Redesigning a nanobody against a Clostridiaceae CoA-binding protein

The target was a CoA-binding protein from Clostridiaceae, or possibly one domain of it, and the binder was a 118-residue nanobody (VHH). All structures and outcomes here were computed, and none has been tested experimentally.

Target sequence: MDDKWYEAEDLMEFKNWVVAGNVMEPYKYAFRIMNALFRNGYNVHGLHPLDIHEDVARNFSEIKDKVDVLNLCVNPERGIEIVKDARAHGVDKVLAQPGARSSEIEEYCRNNGMAYVEGCTLVELGKL

Starting nanobody, numbered sequentially rather than by an antibody scheme: EVQLVESGGGLVQPGGSLRLSCTASGMISILNVMGWYRQAPGNQRELAATIAIDGISKYADSVKGRFTISRDKNTVYLQMNSLKPEDTAVYYCHLRQMESYSPAEDYWGQGTQVTVSS

Backbone model:
Amino acid sequence: MDDKWYEAEDLMEFKNWVVAGNVMEPYKYAFRIMNALFRNGYNVHGLHPLDIHEDVARNFSEIKDKVDVLNLCVNPERGIEIVKDARAHGVDKVLAQPGARSSEIEEYCRNNGMAYVEGCTLVELGKL
Amino acid sequence: EVQLVESGGGLVQPGGSLRLSCTASGMISILNVMGWYRQAPGNQRELAATIAIDGISKYADSVKGRFTISRDKNTVYLQMNSLKPEDTAVYYCHLRQMESYSPAEDYWGQGTQVTVSS
Repeated sequence: MDDKWYEAEDLMEFKNWVVAGNVMEPYKYAFRIMNALFRNGYNVHGLHPLDIHEDVARNFSEIKDKVDVLNLCVNPERGIEIVKDARAHGVDKVLAQPGARSSEIEEYCRNNGMAYVEGCTLVELGKL
Repeated sequence: EVQLVESGGGLVQPGGSLRLSCTASGMISILNVMGWYRQAPGNQRELAATIAIDGISKYADSVKGRFTISRDKNTVYLQMNSLKPEDTAVYYCHLRQMESYSPAEDYWGQGTQVTVSS
């Protein structure tokens, strides 16, 4: 029996989010997710490992705010490094969007005390 | 600093229409929600309508079907049709935006009076 179990719906009770992905491209899901979280009252920051915009963090050390949930919207090869950075900064919950999911990330989360949840943030926000 | 400039208020008869506009200038974050709040004398400021940068809008129940909010970049419009005396209020443009690394900030316009009276 593990100590923490989350469904995607349960993660929506936490208000401080980071969306990792192409958050500055209007046609990308990461952009839509970040905007949907924000308009629904969540405290949200974007994250992308490249320097794509002055308002988008490159890593978790740049975020001076509380973070409850990492919403992972990148391919797993990029995602694993972001998840490791999140863990190093005390983030312990990951919501993996379609296309961001992998057994490697799931295993890393399990071995490092992080919740790994597969879901869709837009679907969960639609229930509100 | 962010500045919001409203226009379009005025006096109309019941059943009339008005169109409000508001332009945001200054350091505008790509992640923001603009909208309109209103305050009648003696009441608390209440939401009328909002629209996010991605075009998704929300309306208070009291204005649904009569008001339409729209947006062109940093300018927001409120088309108010079938106006009623209870719509009489000061209408404030509002912007809530993500700050780079800290909690979101709220910005308000100075307000524009809408009066619906015969």

The site spanned a target helix carrying M34, N35, F38 and R39, a strand containing H45, and nearby loops. The nanobody's CDR1 and CDR2 lay against the helix, while CDR3 reached from target F38 across to E54, E62 and D65. Each variant was built on the best design so far, the parent sequence, and compared with it. Substitutions always refer to the nanobody.

1. S29→D, in CDR1, came out behind in the prediction. The serine had only grazed target D55, and with aspartate there was no reliable binding pose. Repulsion between two nearby carboxylates is a plausible cause. The parent sequence was kept.

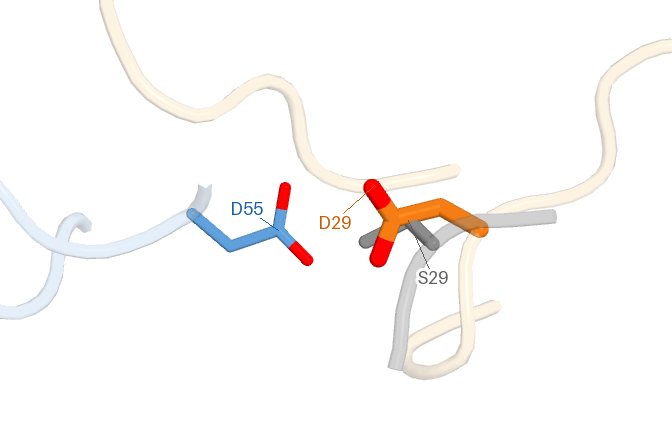
S29→D near target D55, with the old side chain in gray, the new one in orange and target residues in blue. In every panel, a dashed line is a polar contact in that particular model; a bond that most other predictions lack is treated as absent in the text.

2. I56→L in CDR2, with Y101→I and P103→L in CDR3, also finished behind. In the parent sequence, I56 rested on target R39 and P103 on target D65, while Y101 hydrogen-bonded to the backbone of target E54 and lay against A57 and E62. Losing that bond or the proline's rigidity may have mattered, but the variant had no dependable pose to inspect and was dropped.

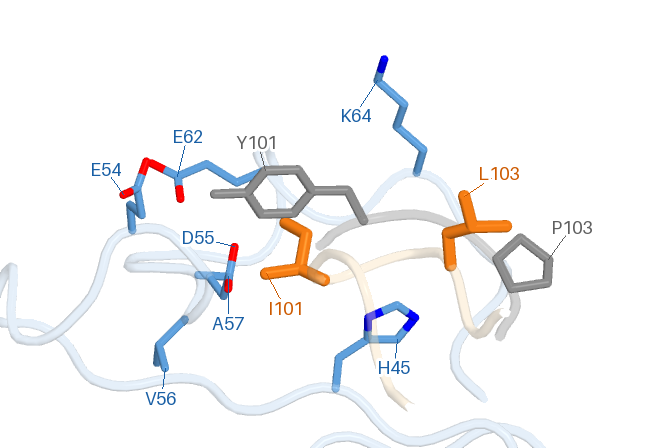
Y101→I and P103→L, with target E54, A57, E62 and their neighbors.

3. I53→L and I56→V, both in CDR2, came out about level with the parent sequence. Leucine brushed target N35 as isoleucine had, valine still sat on target R39, and the nanobody's M98 picked up a contact with target N43. These positions seemed to tolerate small aliphatic changes, but neither substitution was adopted.

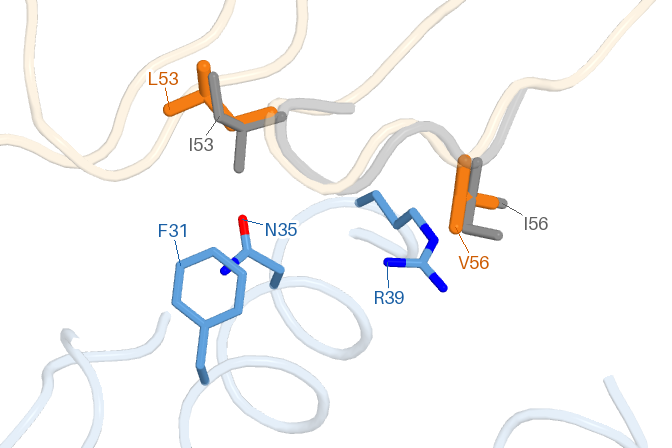
I53→L and I56→V, with target F31, N35 and R39.

4. Y101→V put the variant far ahead in the prediction. Valine gave up the tyrosine's contacts with target E54 and A57, but packed against E62 and I63 and made a backbone-to-backbone hydrogen bond with K64. Elsewhere, nanobody M98 reached target M34 and the S102 backbone bonded to target H45, while S100 lost its hydrogen bond to target D55. The smaller side chain probably let CDR3 settle close enough for the main chains to pair. This became the parent sequence.

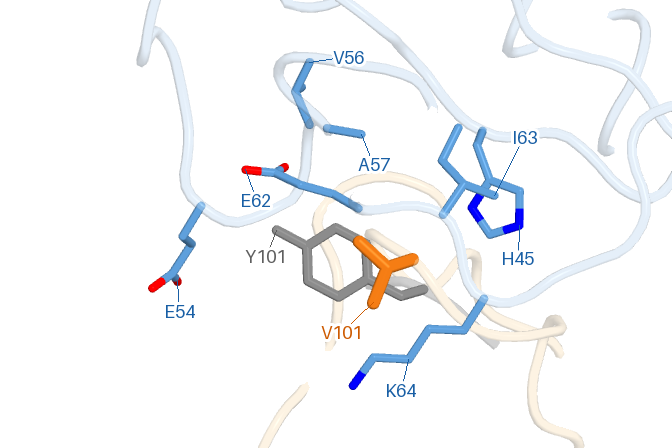
Y101→V, with target E54, A57, E62, I63 and K64.

5. With D54→E in CDR2 and R96→A and V101→A in CDR3, the design fell far behind and had no credible pose. Nanobody D54 had formed a salt bridge with target R39. R96 had hydrogen-bonded to the backbone of target F38 and Y42 while packing on F38 and G41, none of which alanine's methyl group could be expected to reproduce. Trimming V101 also removed packing surface, so the blame could not be placed, and all three were discarded.

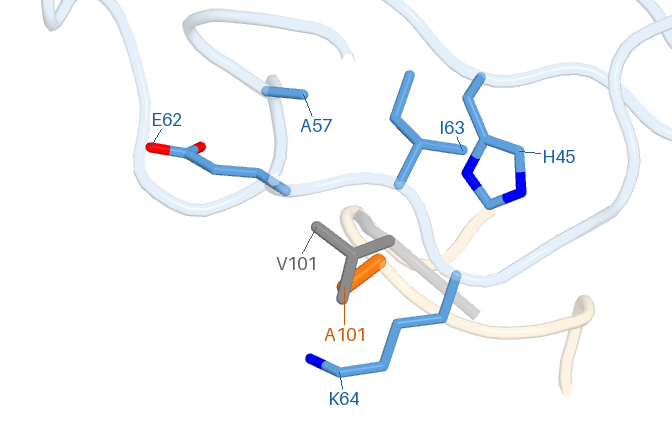
V101→A, with target E62, I63 and K64.

6. L31→I in CDR1 and S102→T in CDR3 together came out ahead. Isoleucine covered the same target residues as leucine, M34, N35 and F38. Threonine lost the serine's backbone bond to target H45 and only skimmed H45, K64 and D65. These contacts did not explain the gain, though both new side chains branch at the beta carbon and might have steadied their loops. Both entered the parent sequence.

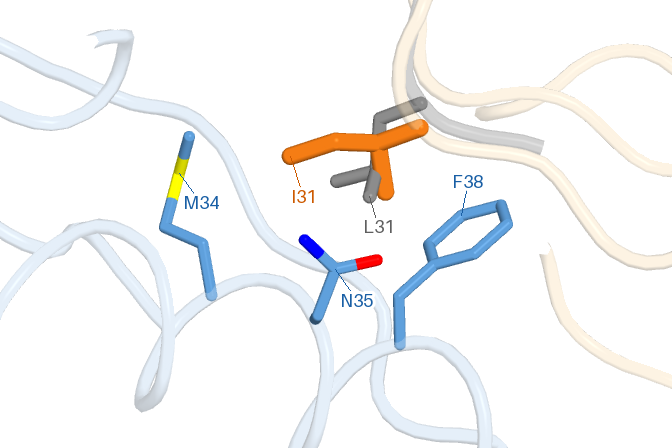
L31→I, with target M34, N35 and F38.

7. A104→Y, in CDR3, landed far behind, with no convincing pose. The alanine had packed directly against target F38, which was also flanked by nanobody I31, V33, R96 and M98. There was probably no room for another aromatic ring in that cluster, and alanine stayed.

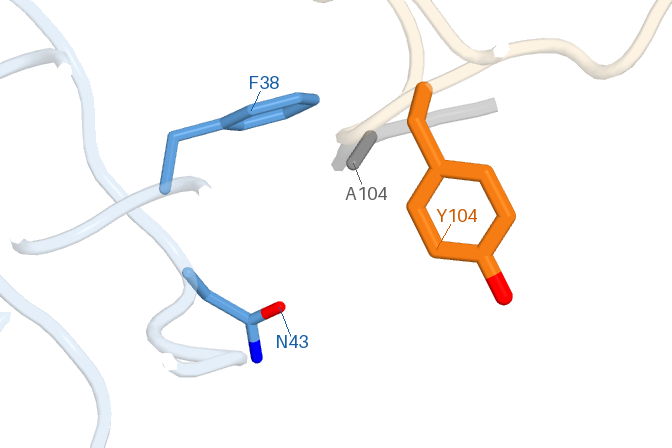
A104→Y, with target F38 and N43.

8. The CDR3 pair S100→D and V101→A came out far behind, again without a reliable pose. S100 had bonded to target H45 through its backbone while lying against target D55, so aspartate would have brought two negative charges together. Alanine would also have offered less to target E62 and I63 than valine did. Either could account for the result, and neither was kept.

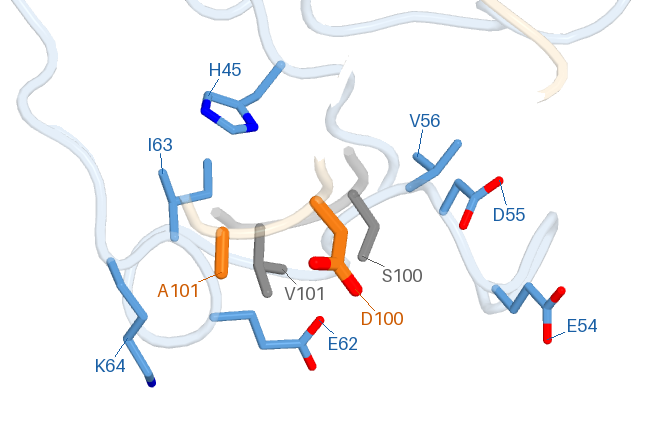
S100→D and V101→A, with target H45, D55, E62, I63 and K64.

9. I56→T with R96→K ended up behind the parent sequence. Threonine still lay on target R39, and nanobody D54 gained a hydrogen bond to target N35. Lysine kept the packing on target F38 but lost arginine's bonds to the F38 and Y42 backbone. This suggested that positive charge alone could not replace the guanidinium group and its several donors, although the threonine may have contributed. The pair was set aside.

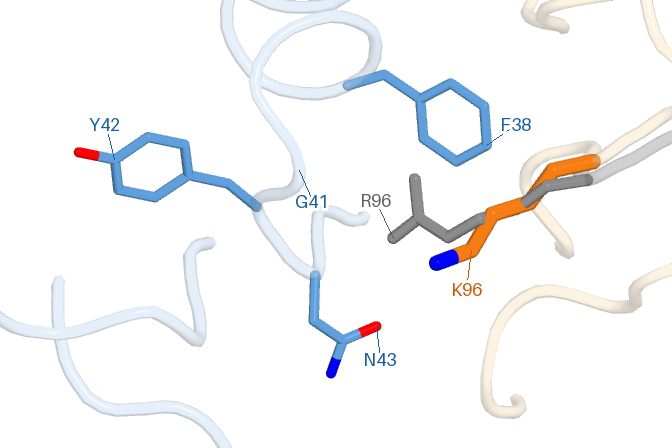
R96→K, with target F38, G41, Y42 and N43.

10. Combining I31→Q, R96→V and M98→Q left the design far behind. I31 had covered target M34, N35 and F38, and M98 in CDR3 had covered target M34, F38 and V44. The glutamines put polar amides where this largely hydrophobic patch presumably favored nonpolar groups, and valine lacked arginine's hydrogen-bonding side chain. No trustworthy pose emerged, and the parent sequence stood.

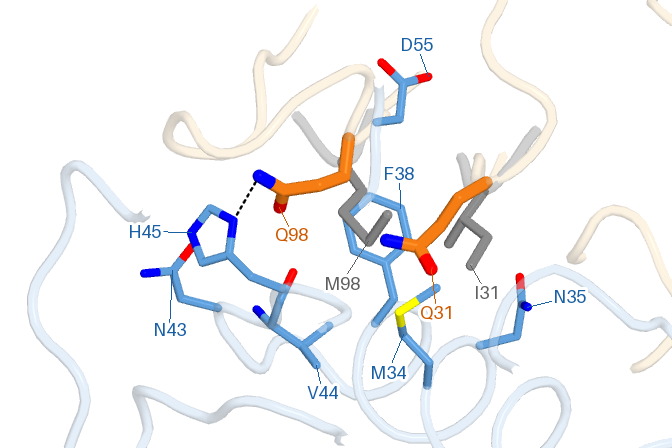
I31→Q and M98→Q, with target M34, N35, F38 and V44.

11. R96→M, M98→I and V101→L, all in CDR3, came out far behind and could not be placed with confidence. Every new side chain was hydrophobic, so that property alone was evidently not enough. Methionine could not replace arginine's bonds to the target backbone, while isoleucine and leucine changed the shapes facing target F38 and E62, respectively. None was carried forward.

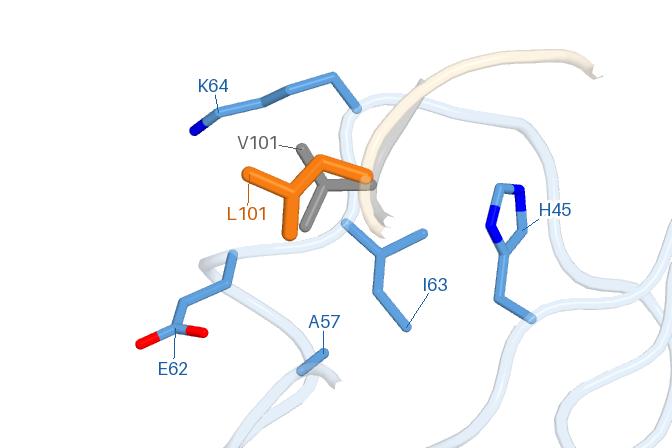
V101→L, with target E62, I63 and K64.

12. I31→Q, together with I56→D and K58→V in CDR2, was far behind in the prediction. Glutamine still touched target M34 and N35 but lost F38, and valine lost lysine's faint contact with target R39 and N40. Aspartate added a salt bridge to R39, and nanobody D54 bonded to target N35. The extra polar contacts did not rescue the variant, perhaps because nonpolar cover on F38 mattered more. It was dropped.

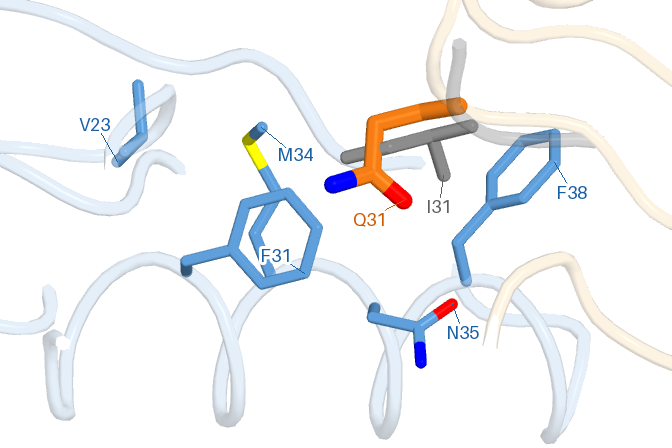
I31→Q, with target M34, N35 and F38.

13. The variant with I31→Y, K58→H and V101→H also came out far behind, with no dependable pose. K58 had been marginal, but I31 packed on the target helix and V101 on target E62 and I63. Rings at those two positions may have been too bulky, though this was not tested separately. The parent sequence was retained.

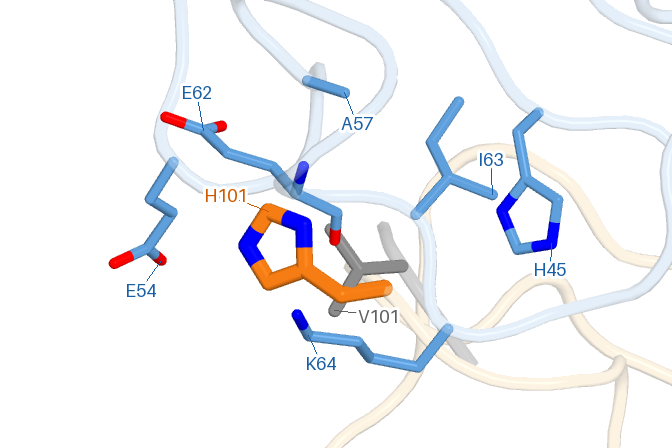
V101→H, with target E62, I63 and K64.

14. R96→L plus A104→V fell far behind and gave no credible pose. Both original residues had touched target F38. Leucine removed the donors that bonded to the target's F38 and Y42 backbone, and valine's two extra methyl groups may have crowded the ring. Neither was adopted.

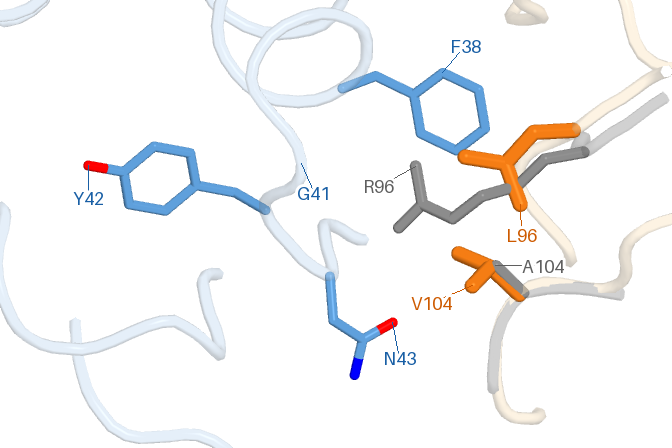
R96→L and A104→V, with target F38, G41 and Y42.

15. Pairing R96→S with A104→Y again put the design far behind, without a reliable pose. Serine was probably too short to reach the target backbone as arginine had. Any space it freed beside target F38 did not rescue the tyrosine, which had already fared poorly alone. The parent sequence was unchanged.

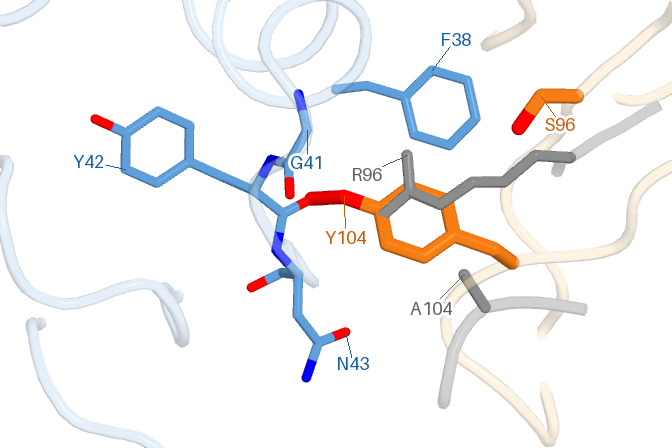
R96→S and A104→Y, with target F38, G41 and Y42.

16. I30→R in CDR1, with Q97→K and S100→A in CDR3, came out ahead. Arginine kept isoleucine's packing on target M24 and F31 and added a hydrogen bond to the M24 backbone, while its own backbone bonded to target D55. Lysine, like glutamine, hardly reached target F38. Alanine preserved the backbone bond to target H45 and the packing on D55, suggesting that the serine hydroxyl was dispensable. Nanobody M98 lost contact with target V44. The new bonds, or added positive charge near acidic target loops, may have helped, but no substitution was isolated. All three joined the parent sequence.

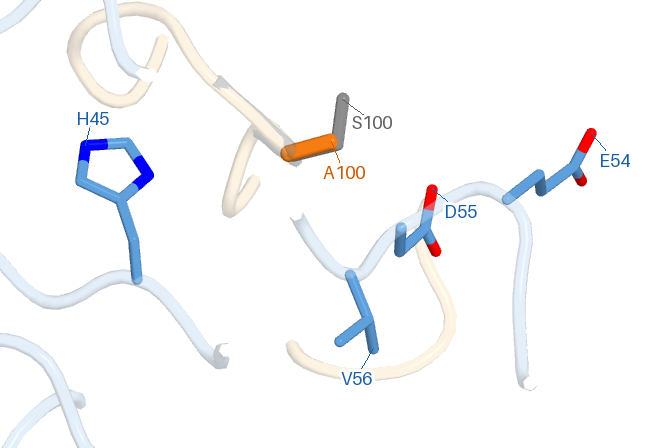
S100→A, with target H45, E54, D55 and V56.

17. S29→N and V33→S in CDR1, combined with R96→V, came out far behind. Asparagine packed against target D55, but serine only grazed target F38, where V33 had covered both F38 and R39. V96 touched F38 without arginine's backbone bonds. Nanobody R30 also lost its bond to target M24, and A104 its contact with F38. The grip around F38 appeared to have loosened on several sides, and the variant was discarded.

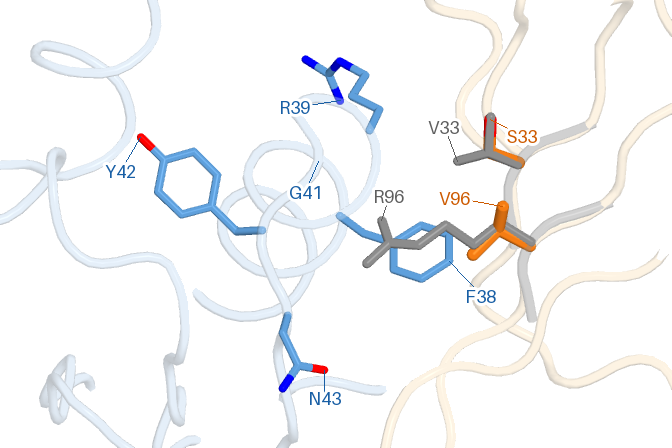
V33→S and R96→V, with target F38, R39, G41 and Y42.

The best design overall was variant 16, which carried I30→R, L31→I, Q97→K, S100→A, Y101→V and S102→T. It came out far ahead of the starting nanobody, with a confidently predicted interface.

Final sequence: EVQLVESGGGLVQPGGSLRLSCTASGMISRINVMGWYRQAPGNQRELAATIAIDGISKYADSVKGRFTISRDKNTVYLQMNSLKPEDTAVYYCHLRKMEAVTPAEDYWGQGTQVTVSS

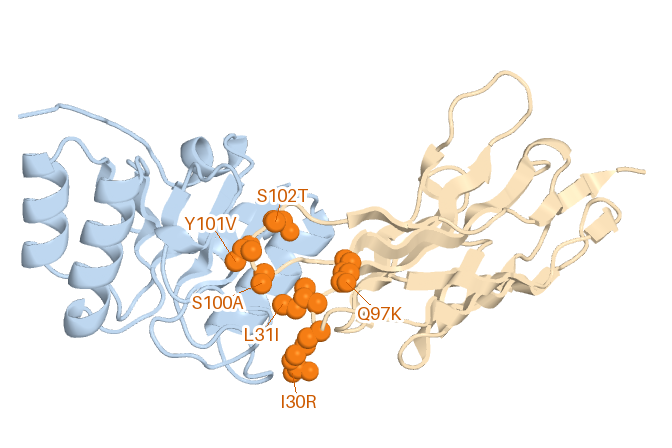
The final complex, with the target in pale blue, the nanobody in pale orange and side chains that differ from the start as orange spheres.

The predictions favored close, largely nonpolar cover around target F38 and M34, supplied by the nanobody's I31, V33, M98 and a small A104. They also favored arginine at 96, which packed on F38 and bonded to the target backbone. Every variant that replaced it came out behind, although each carried other substitutions too. Target R39 was met by a salt bridge from nanobody D54 and by aliphatic packing from A52 and I56.

At the edges, the favored design relied on main-chain hydrogen bonds: nanobody R30 with target M24 and D55, E99 and A100 with target H45, and V101 with target K64. Valine in place of tyrosine at 101 was the clearest single gain, and no variant with another residue there matched it. The predictions argued against bulk at 104 and aspartate at 29, near target D55. Less directly, since these changes came in combinations, they also disfavored aspartate at 100 and polar replacements in the nonpolar cluster around F38.